# Antibody Fv swaps against a Bacillaceae DUF1259 domain

The antibody Fv covered a surface built around one helix of a DUF1259 domain-containing protein from Bacillaceae, together with neighbouring strands and loops. Charged side chains lay there beside hydrophobic patches. Structures and outcomes alike came from model predictions, so experiments might show something different.

Target sequence: MPRDIEVAVQGRPFKSETDMEIHFEAFHEDGTALNHAEIVLLPDEIPAFTLALGKNDIPISALHNHWLSAEPPIKYLHVQTVEKPESFAKRLAEALKVLRT

Starting heavy and light chains: VH: QVQLQQWGAGLLKPSETLSLTCAVYGVSVSGYILYWIRQPPGKGLEWIGEIFLTGNPYYNPSLKSRVTISVDTSKNQFSLKLSSVTAADTAVYYCARFDFSLSKYSLDISEIWGQGTMVTVSS VL: DIQMTQSPSSLSASVGDRVTITCRASQSIRKSLNWYQQKPGKAPKLLIYAADTLQSGVPSRFSGSGSGTDFTLTISSLQPEDFATYYCQQDLSAYLTFGQGTKLEIK

Computed backbone of the complex, before any changes:
Amino acid sequence: MPRDIEVAVQGRPFKSETDMEIHFEAFHEDGTALNHAEIVLLPDEIPAFTLALGKNDIPISALHNHWLSAEPPIKYLHVQTVEKPESFAKRLAEALKVLRT
Amino acid sequence: QVQLQQWGAGLLKPSETLSLTCAVYGVSVSGYILYWIRQPPGKGLEWIGEIFLTGNPYYNPSLKSRVTISVDTSKNQFSLKLSSVTAADTAVYYCARFDFSLSKYSLDISEIWGQGTMVTVSS
Amino acid sequence: DIQMTQSPSSLSASVGDRVTITCRASQSIRKSLNWYQQKPGKAPKLLIYAADTLQSGVPSRFSGSGSGTDFTLTISSLQPEDFATYYCQQDLSAYLTFGQGTKLEIK
């Protein structure tokens, strides 16, 4: 089944900061970069996704919420690596597949 | 659908400059990684260099002093120049593109290659 | 530079055979290993990325395994269209390097 997260904050539809983000910056002359992403997760998705990240050698840099009263209580997981962007993108794409049905 | 088409002069004399162009169809030249790879006849593949999101290019150290990769966003094209060629530069030259597409739920990747251009440097 | 060494350089097999090709990196590349297929006169085609992930549209008879320095491409039941040259390629470091290739021929 497709993954579809609708979020409410204080009873109102909330669409800000519910998208996944990916960034590449601080390029070295050898073509490696600081690669980082923010993934929005439901609490019950965290165990499977963190295992998938570990299997793909992607270290977790942060896991937190933005709001105490969001419904559902979404979490924000951050990853970061130093490597070629395509290497990061390929491994992250594989890890993200556990979030799809 | 993303497609790559490449062209350029296929016969050069020693000391000339190789110049190849790759046109990107179906998407913008920005938001991706563009590669140049070559393959001498009967031999394996050699990465020449790449450029990420129209930023600074990165080159194979063995070729760095002679190679330039550039992007022309107005024409949706990117190019390879290799100066001071010798017979050792005879090869099929490929352009390639690695794309990733971010959605709310997934990161999708794809990679496509141009058809290749045979470049012969006379001895 | 990270050197990629493939084995064997060539092999002959029959339709229906199980085929295994290996690739070794000179230092750990974790899972940053790709497999390409190239048919004569054609550009290479990405088959497998991140060591074991099939690219979209690639038949399930292809599989990859490994991490660190030792990697394997397996074709579980060889088909006529699988006769080609196969390359491994690392993308962990900036200077992408390919293995020397493995030519798979019909017996």

Residues were numbered sequentially along each chain, without an antibody numbering scheme. At the start, the heavy chain touched target Phe24 and the helix around Glu86, while the light chain met target Lys84, Ser87, Lys90 and Glu94. Each step was compared with the reference, the best design up to that point, and its swaps were carried forward only if it became the new reference.

## Heavy-chain Lys104 to Gly, light-chain Tyr95 to Pro

Swapping heavy-chain Lys104 to Gly and light-chain Tyr95 to Pro left predicted affinity about level. In CDR-H3, the lysine had rested against target Thr18, whereas glycine only grazed Pro2, Arg3 and Met20. Neither residue at light-chain 95 held a steady contact. Heavy-chain Tyr105 gained a hydrogen bond to the target Val40 backbone, possibly offsetting the loss.

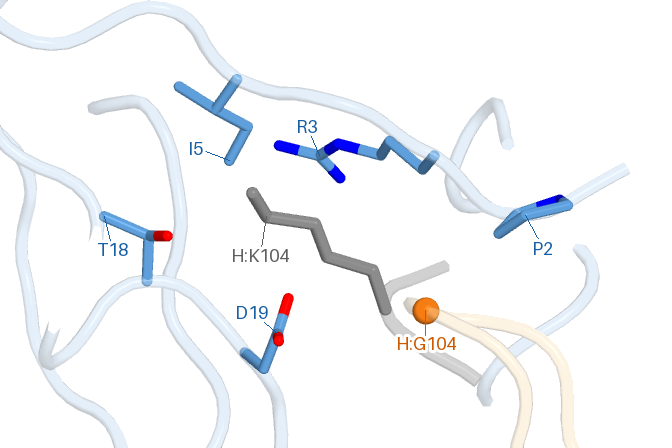
Heavy-chain Lys104 to Gly near target Arg3 and Thr18, with the old side chain gray, the new one orange and target residues blue. Each close-up shows one of several predicted models, with close polar atoms joined by dashes; the description keeps to bonds found in a majority of the models.

## Heavy-chain Gly31 to Tyr and Leu102 to Val

With heavy-chain Gly31 to Tyr and Leu102 to Val, predicted affinity increased, and this design became the reference. Glycine in CDR-H1 had made no steady contact, but tyrosine lay against target Phe24 and hydrogen-bonded to the Ile22 backbone. Valine kept the leucine's contacts with target Met20 and Ile22, dropping Glu21. Extra cover for this hydrophobic patch plausibly helped, though neither swap was tested alone.

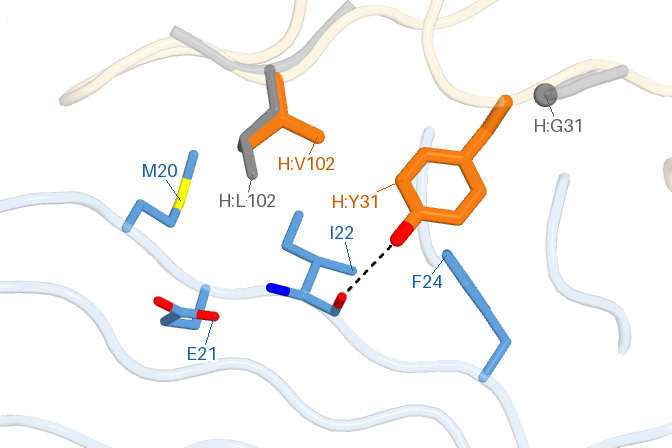
Heavy-chain Gly31 to Tyr and Leu102 to Val beside target Met20, Ile22 and Phe24.

## Heavy-chain Lys104 to Gly

Heavy-chain Lys104 to Gly, on its own, scored below the reference. Here the lysine had formed a salt bridge with target Asp4 and touched Thr18 and Asp19, while glycine offered just a backbone hydrogen bond to Met1. The starting design had lacked that bridge, which may explain why removing the lysine cost more this time.

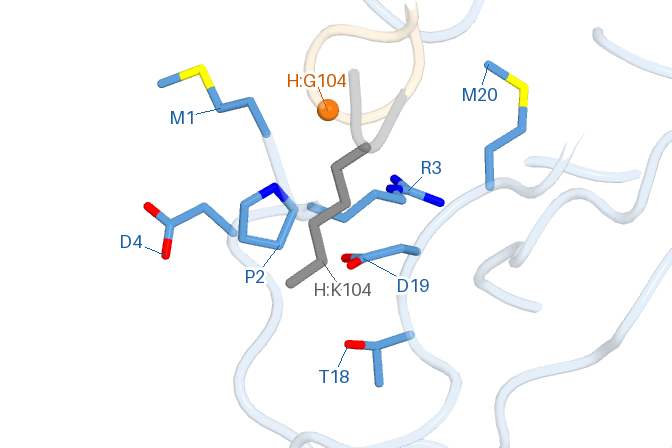
Heavy-chain Lys104 to Gly near target Met1, Asp4 and Asp19.

## Heavy-chain Tyr105 to Leu and Asp108 to Leu

Changing heavy-chain Tyr105 and Asp108 both to Leu was predicted to destabilize the complex. Position 105 traded target Ile5 for Arg3 and Leu99. Asp108 had formed a salt bridge with target Arg100, and its uncharged replacement found no steady partner. Losing that charge pair was a plausible cost, but the two effects could not be separated.

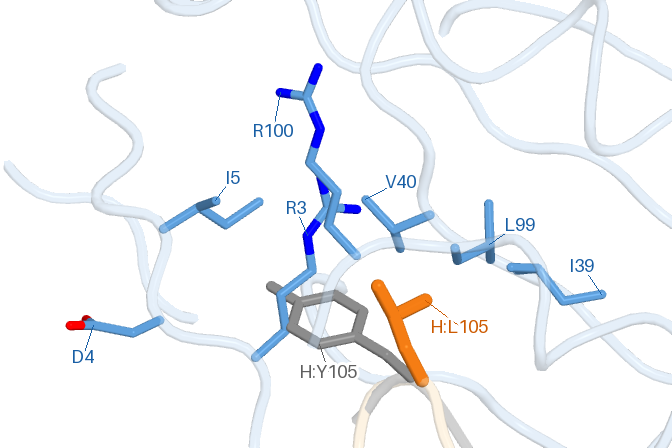
Heavy-chain Tyr105 to Leu near target Arg3, Ile5 and Leu99.

## Heavy-chain Glu50 to Tyr and Phe98 to Tyr

Heavy-chain Glu50 to Tyr with Phe98 to Tyr gave a large decrease in predicted affinity. Glu50 in CDR-H2 had formed a salt bridge with target Lys84, which tyrosine merely brushed. Tyr98 in CDR-H3 hydrogen-bonded to target Lys90 but lost the phenylalanine's contact with Glu86. Either swap could have disturbed this charged centre of the site.

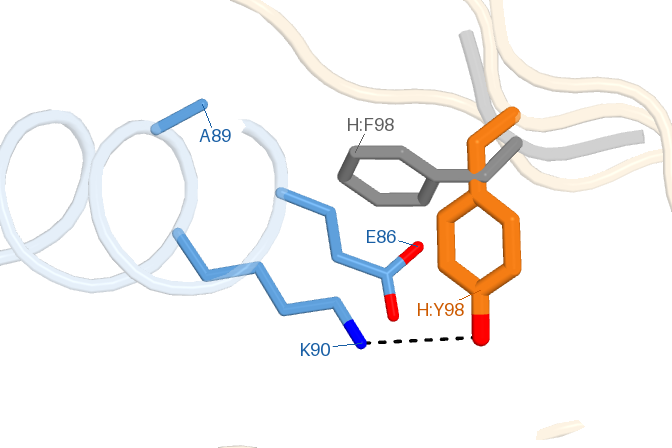
Heavy-chain Phe98 to Tyr beside target Glu86 and Lys90.

## Light-chain Leu92 to Arg

Light-chain Leu92 to Arg was predicted to be tolerated, with no net gain. The CDR-L3 leucine had leaned on target Glu83 and made a backbone hydrogen bond with Lys84. Arginine hardly reached Glu83, so the opposite charges stayed unpaired. A new salt bridge from light-chain Arg30 to target Asp57 may have compensated.

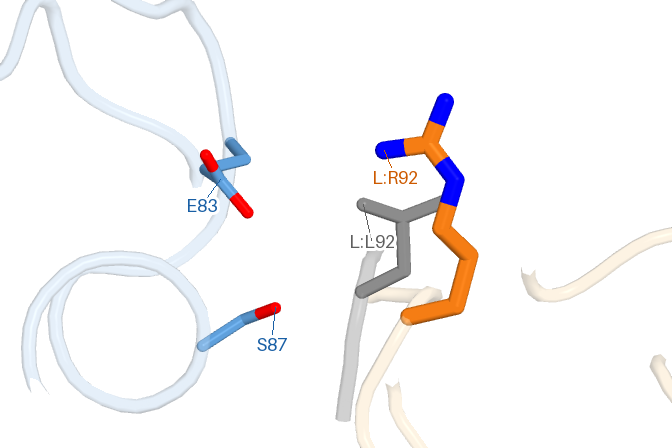
Light-chain Leu92 to Arg near target Glu83 and Ser87.

## Heavy-chain Ser106 to His, light-chain Tyr49 to Trp

Predicted affinity was lower with heavy-chain Ser106 to His and light-chain Tyr49 to Trp. Histidine hydrogen-bonded to target Arg100, which serine had only skimmed, and the framework tryptophan added Ala93 to the existing Lys90 contact. However, light-chain Lys31, Asn34 and Ala50 lost contacts with target Lys55, Lys90 and Arg91, respectively. The extra bulk may have displaced them.

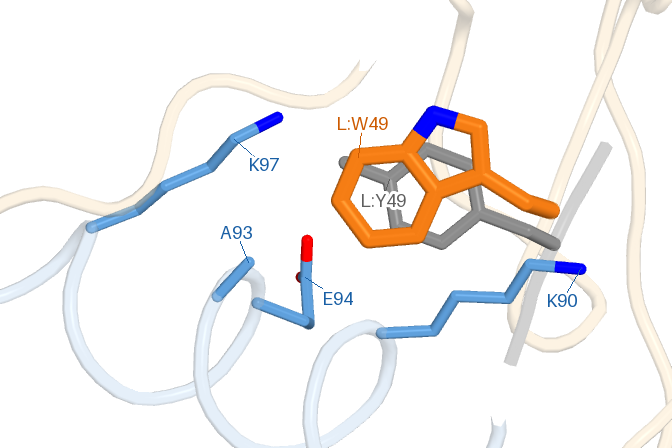
Light-chain Tyr49 to Trp beside target Lys90 and Ala93.

## Heavy-chain Tyr58 to Leu and Tyr105 to Leu

Replacing heavy-chain Tyr58 and Tyr105 with Leu was predicted to be damaging. Tyr58 in CDR-H2 had spanned target Glu29, Asp30 and Gly31, but leucine reached only Asp30. Position 105 again exchanged target Ile5 for Arg3 and Leu99. A broad ring may suit the acidic loop better, although the pairing left the cause open.

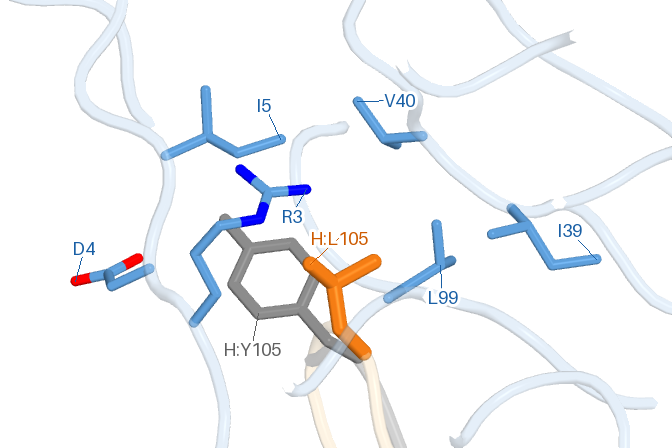
Heavy-chain Tyr105 to Leu among target Arg3, Ile5 and Leu99.

## Heavy-chain Leu107 to Ile

Heavy-chain Leu107 to Ile was predicted to stabilize the complex, and it was carried into the new reference. This CDR-H3 residue kept target Leu92, Ala93 and Leu96 while giving up Met20, Ile22 and Ala89. Heavy-chain Tyr31 exchanged its hydrogen bond to target Ile22 for packing. The contacts did not explain the gain; perhaps the β-branched side chain fitted the helix face better.

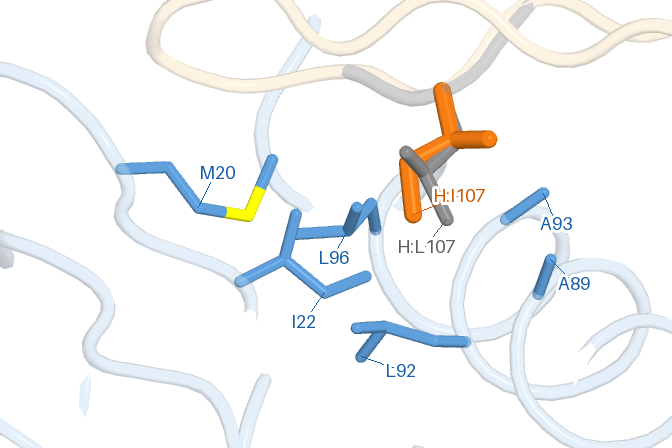
Heavy-chain Leu107 to Ile against target Leu92, Ala93 and Leu96.

## Heavy-chain Ser110 to Glu, light-chain Leu92 to Arg

Heavy-chain Ser110 to Glu plus light-chain Leu92 to Arg scored level with the reference. Position 110 had no steady target contact in either form, and arginine lost the leucine's touch on target Glu83. Neither new charge found a partner, consistent with the flat result.

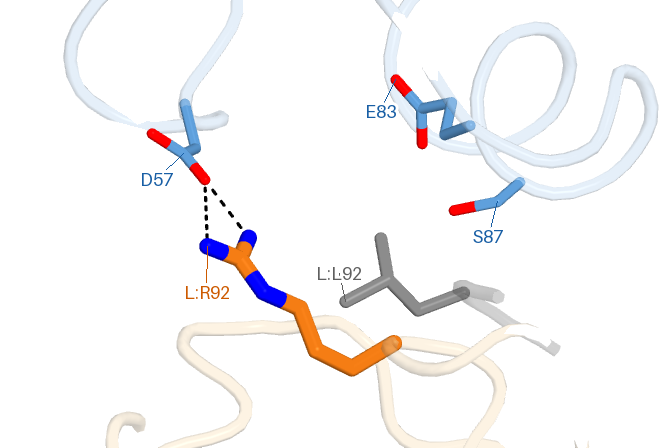
Light-chain Leu92 to Arg near target Asp57 and Glu83.

## Light-chain Leu92 to Arg and Ser93 to Thr

Light-chain Leu92 to Arg together with Ser93 to Thr was predicted to be advantageous, making this the reference. Arginine now formed a salt bridge with target Glu83 and a backbone hydrogen bond with Lys84, despite lying near Arg91. Serine had just grazed target Lys84, whereas threonine settled against Thr32. Light-chain Ala94 and heavy-chain Tyr58 gained hydrogen bonds to the target backbone at Asp30 and His28, respectively. Since Arg92 had brought no gain before, threonine may have helped seat the loop, but it was never tested alone.

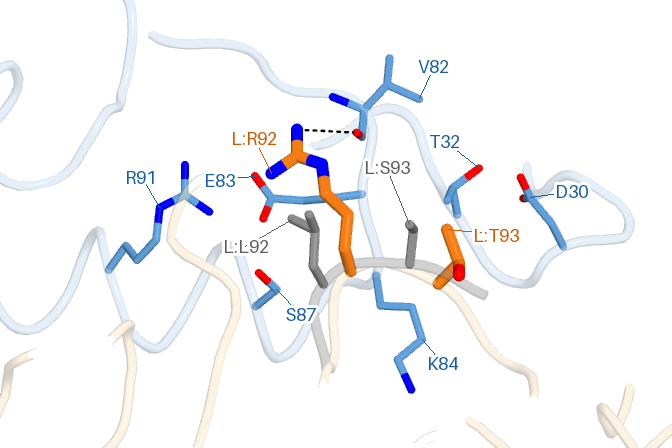
Light-chain Leu92 to Arg and Ser93 to Thr near target Thr32, Glu83 and Lys84.

## Heavy-chain Tyr105 to Leu, light-chain Leu96 to Asp

Heavy-chain Tyr105 to Leu and light-chain Leu96 to Asp left predicted affinity essentially unchanged. Leu105 kept target Arg3 and gained Leu99, but lost Asp4 and Ile5, including a backbone hydrogen bond. Light-chain 96, previously without a steady contact, formed a salt bridge with target Lys84 while sitting close to the like-charged Glu86. Gains and losses may have cancelled.

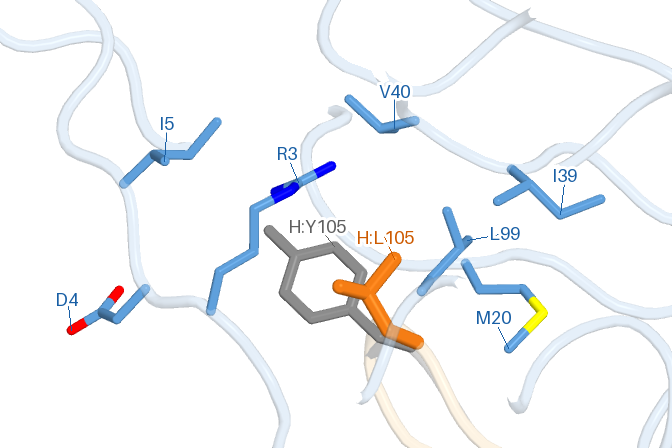
Heavy-chain Tyr105 to Leu near target Arg3, Asp4, Ile5 and Leu99.

## Heavy-chain Thr54 to Ser, light-chain Thr53 to Ala

The pair of heavy-chain Thr54 to Ser and light-chain Thr53 to Ala was predicted to be tolerated, without improving on the reference. Heavy-chain 54 had no steady contact either way. Alanine in CDR-L2 still touched target Glu94, which gained a hydrogen bond from light-chain Tyr49, so little appeared to be lost.

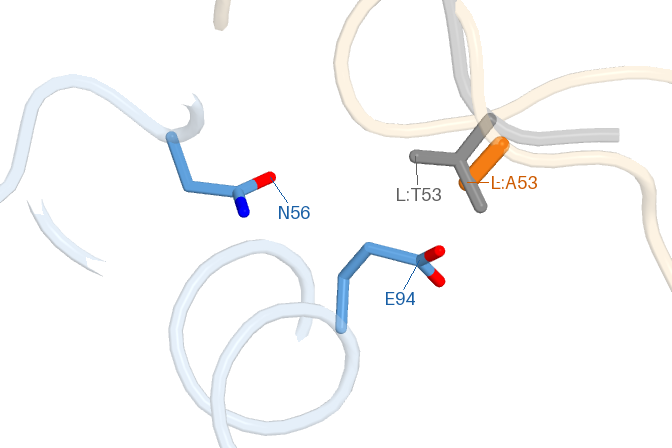
Light-chain Thr53 to Ala near target Asn56 and Glu94.

## Heavy-chain Phe98 to Tyr and Ser103 to Thr

Heavy-chain Phe98 to Tyr with Ser103 to Thr scored far below the reference. Position 98 still touched target Glu86 and Lys90, and position 103 still only brushed Met20, so these contacts did not explain the drop. Light-chain contacts with target Asp30, Thr32 and Asp57 were lost. Both designs containing Tyr98 fell sharply, suggesting that its hydroxyl fitted poorly, though it was never isolated.

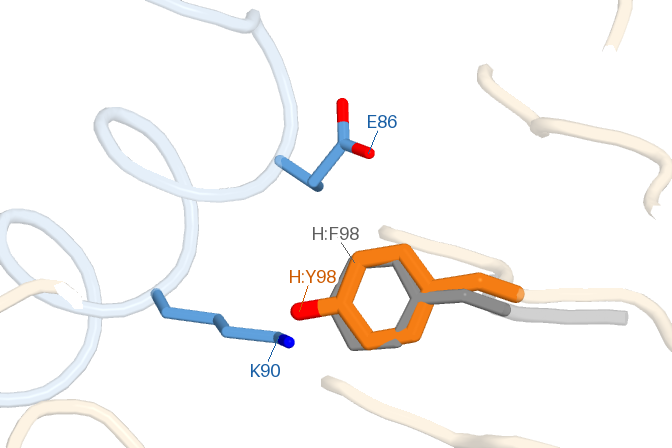
Heavy-chain Phe98 to Tyr against target Glu86 and Lys90.

## Heavy-chain Tyr31 to Phe, light-chain Ala50 to Trp

After heavy-chain Tyr31 to Phe and light-chain Ala50 to Trp, predicted affinity decreased. Phenylalanine preserved the contacts with target Ile22 and Phe24. Tryptophan kept target Arg91 and added a hydrogen bond to Asn56, but light-chain Lys31 lost its hold on Lys55 and Asp57. Crowding by the large ring was one possible cause.

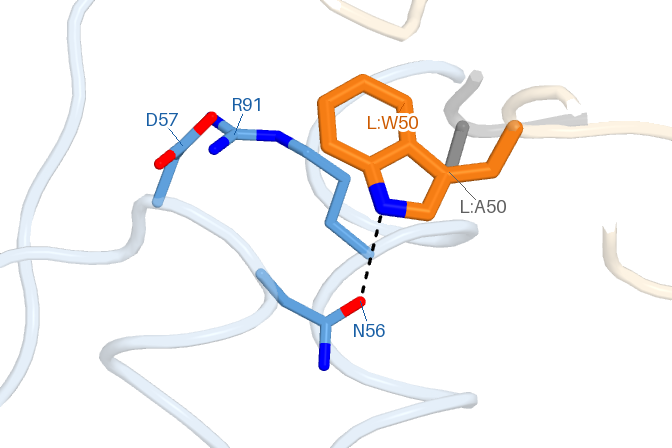
Light-chain Ala50 to Trp near target Asn56, Asp57 and Arg91.

## Light-chain Thr53 to Ala

By itself, light-chain Thr53 to Ala made no appreciable difference to predicted affinity. Contact with target Glu94 persisted, and light-chain Tyr49 gained hydrogen bonds to Glu94 and Lys97. The threonine hydroxyl thus seemed dispensable.

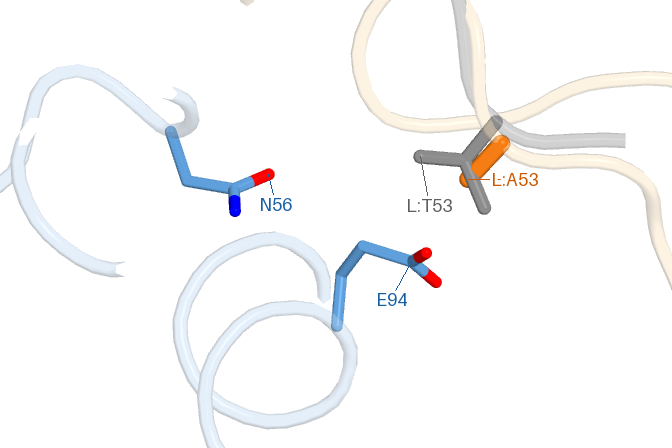
Light-chain Thr53 to Ala beside target Glu94.

## Heavy-chain Phe100 to Trp, light-chain Thr93 to Glu

Heavy-chain Phe100 to Trp combined with light-chain Thr93 to Glu was predicted to be damaging. In CDR-H3, tryptophan retained target Phe24 and Ala89 and extended to Pro85 and Glu86. Glutamate lost the threonine's contact with target Thr32 and placed a negative charge near Asp30. Repulsion was a likely cost, though the larger ring could also have contributed.

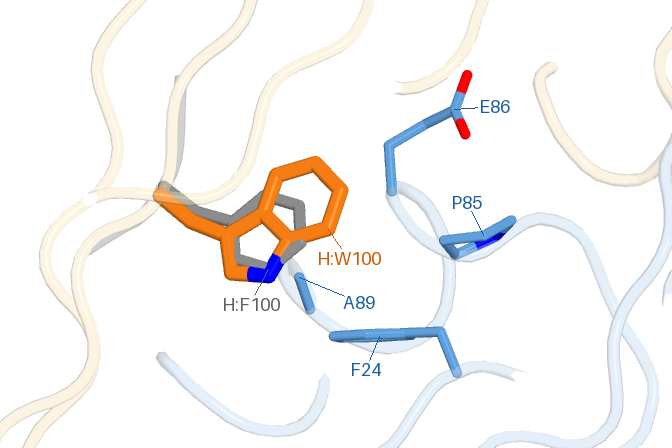
Heavy-chain Phe100 to Trp against target Phe24, Pro85, Glu86 and Ala89.

## Light-chain Arg30 to Ser

Light-chain Arg30 to Ser scored about the same as the reference. A hydrogen bond replaced this CDR-L1 residue's salt bridge with target Asp57, suggesting that a small polar partner sufficed there.

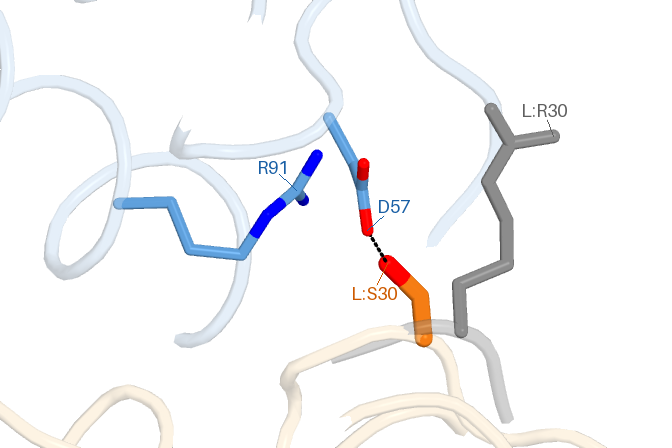
Light-chain Arg30 to Ser near target Asp57 and Arg91.

## The final design and what the target wants

The best design carried heavy-chain Tyr31, Val102 and Ile107 with light-chain Arg92 and Thr93. Its predicted affinity was far higher than the start's, and its interface was modelled with confidence.

Final sequences: VH: QVQLQQWGAGLLKPSETLSLTCAVYGVSVSYYILYWIRQPPGKGLEWIGEIFLTGNPYYNPSLKSRVTISVDTSKNQFSLKLSSVTAADTAVYYCARFDFSVSKYSIDISEIWGQGTMVTVSS VL: DIQMTQSPSSLSASVGDRVTITCRASQSIRKSLNWYQQKPGKAPKLLIYAADTLQSGVPSRFSGSGSGTDFTLTISSLQPEDFATYYCQQDRTAYLTFGQGTKLEIK

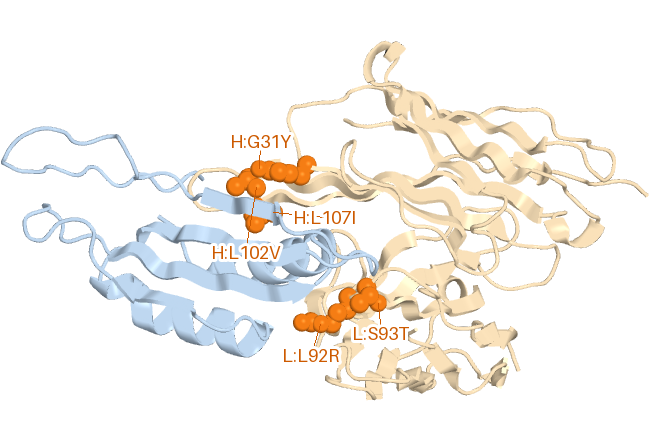
The whole final complex, with the target pale blue, the binder pale orange and side chains that differ from the start as orange spheres.

The predictions favored hydrophobic cover from the heavy chain: aromatic rings at 31, 52 and 100 around target Phe24, valine at 102 against Met20 and Ile22, and isoleucine at 107 on Leu92, Ala93 and Leu96. The best design also kept heavy-chain Phe98 against target Glu86 and Lys90, and Tyr58 along the loop around Glu29.

Around that core, they favored matched charges. Heavy-chain Glu50 and Lys104 paired with target Lys84 and Asp4, and light-chain Asp91 with Lys90. Light-chain Arg92 paired with target Glu83 when accompanied by Thr93. Light-chain 30 and 53 accepted smaller residues.

The predictions argued most strongly against designs with tyrosine at heavy-chain 98. They also disfavored removing heavy-chain Lys104 once its salt bridge had formed and, on evidence from paired swaps only, tryptophan at light-chain 49 or 50, an acid at light-chain 93, and leucine at heavy-chain 58 or 108.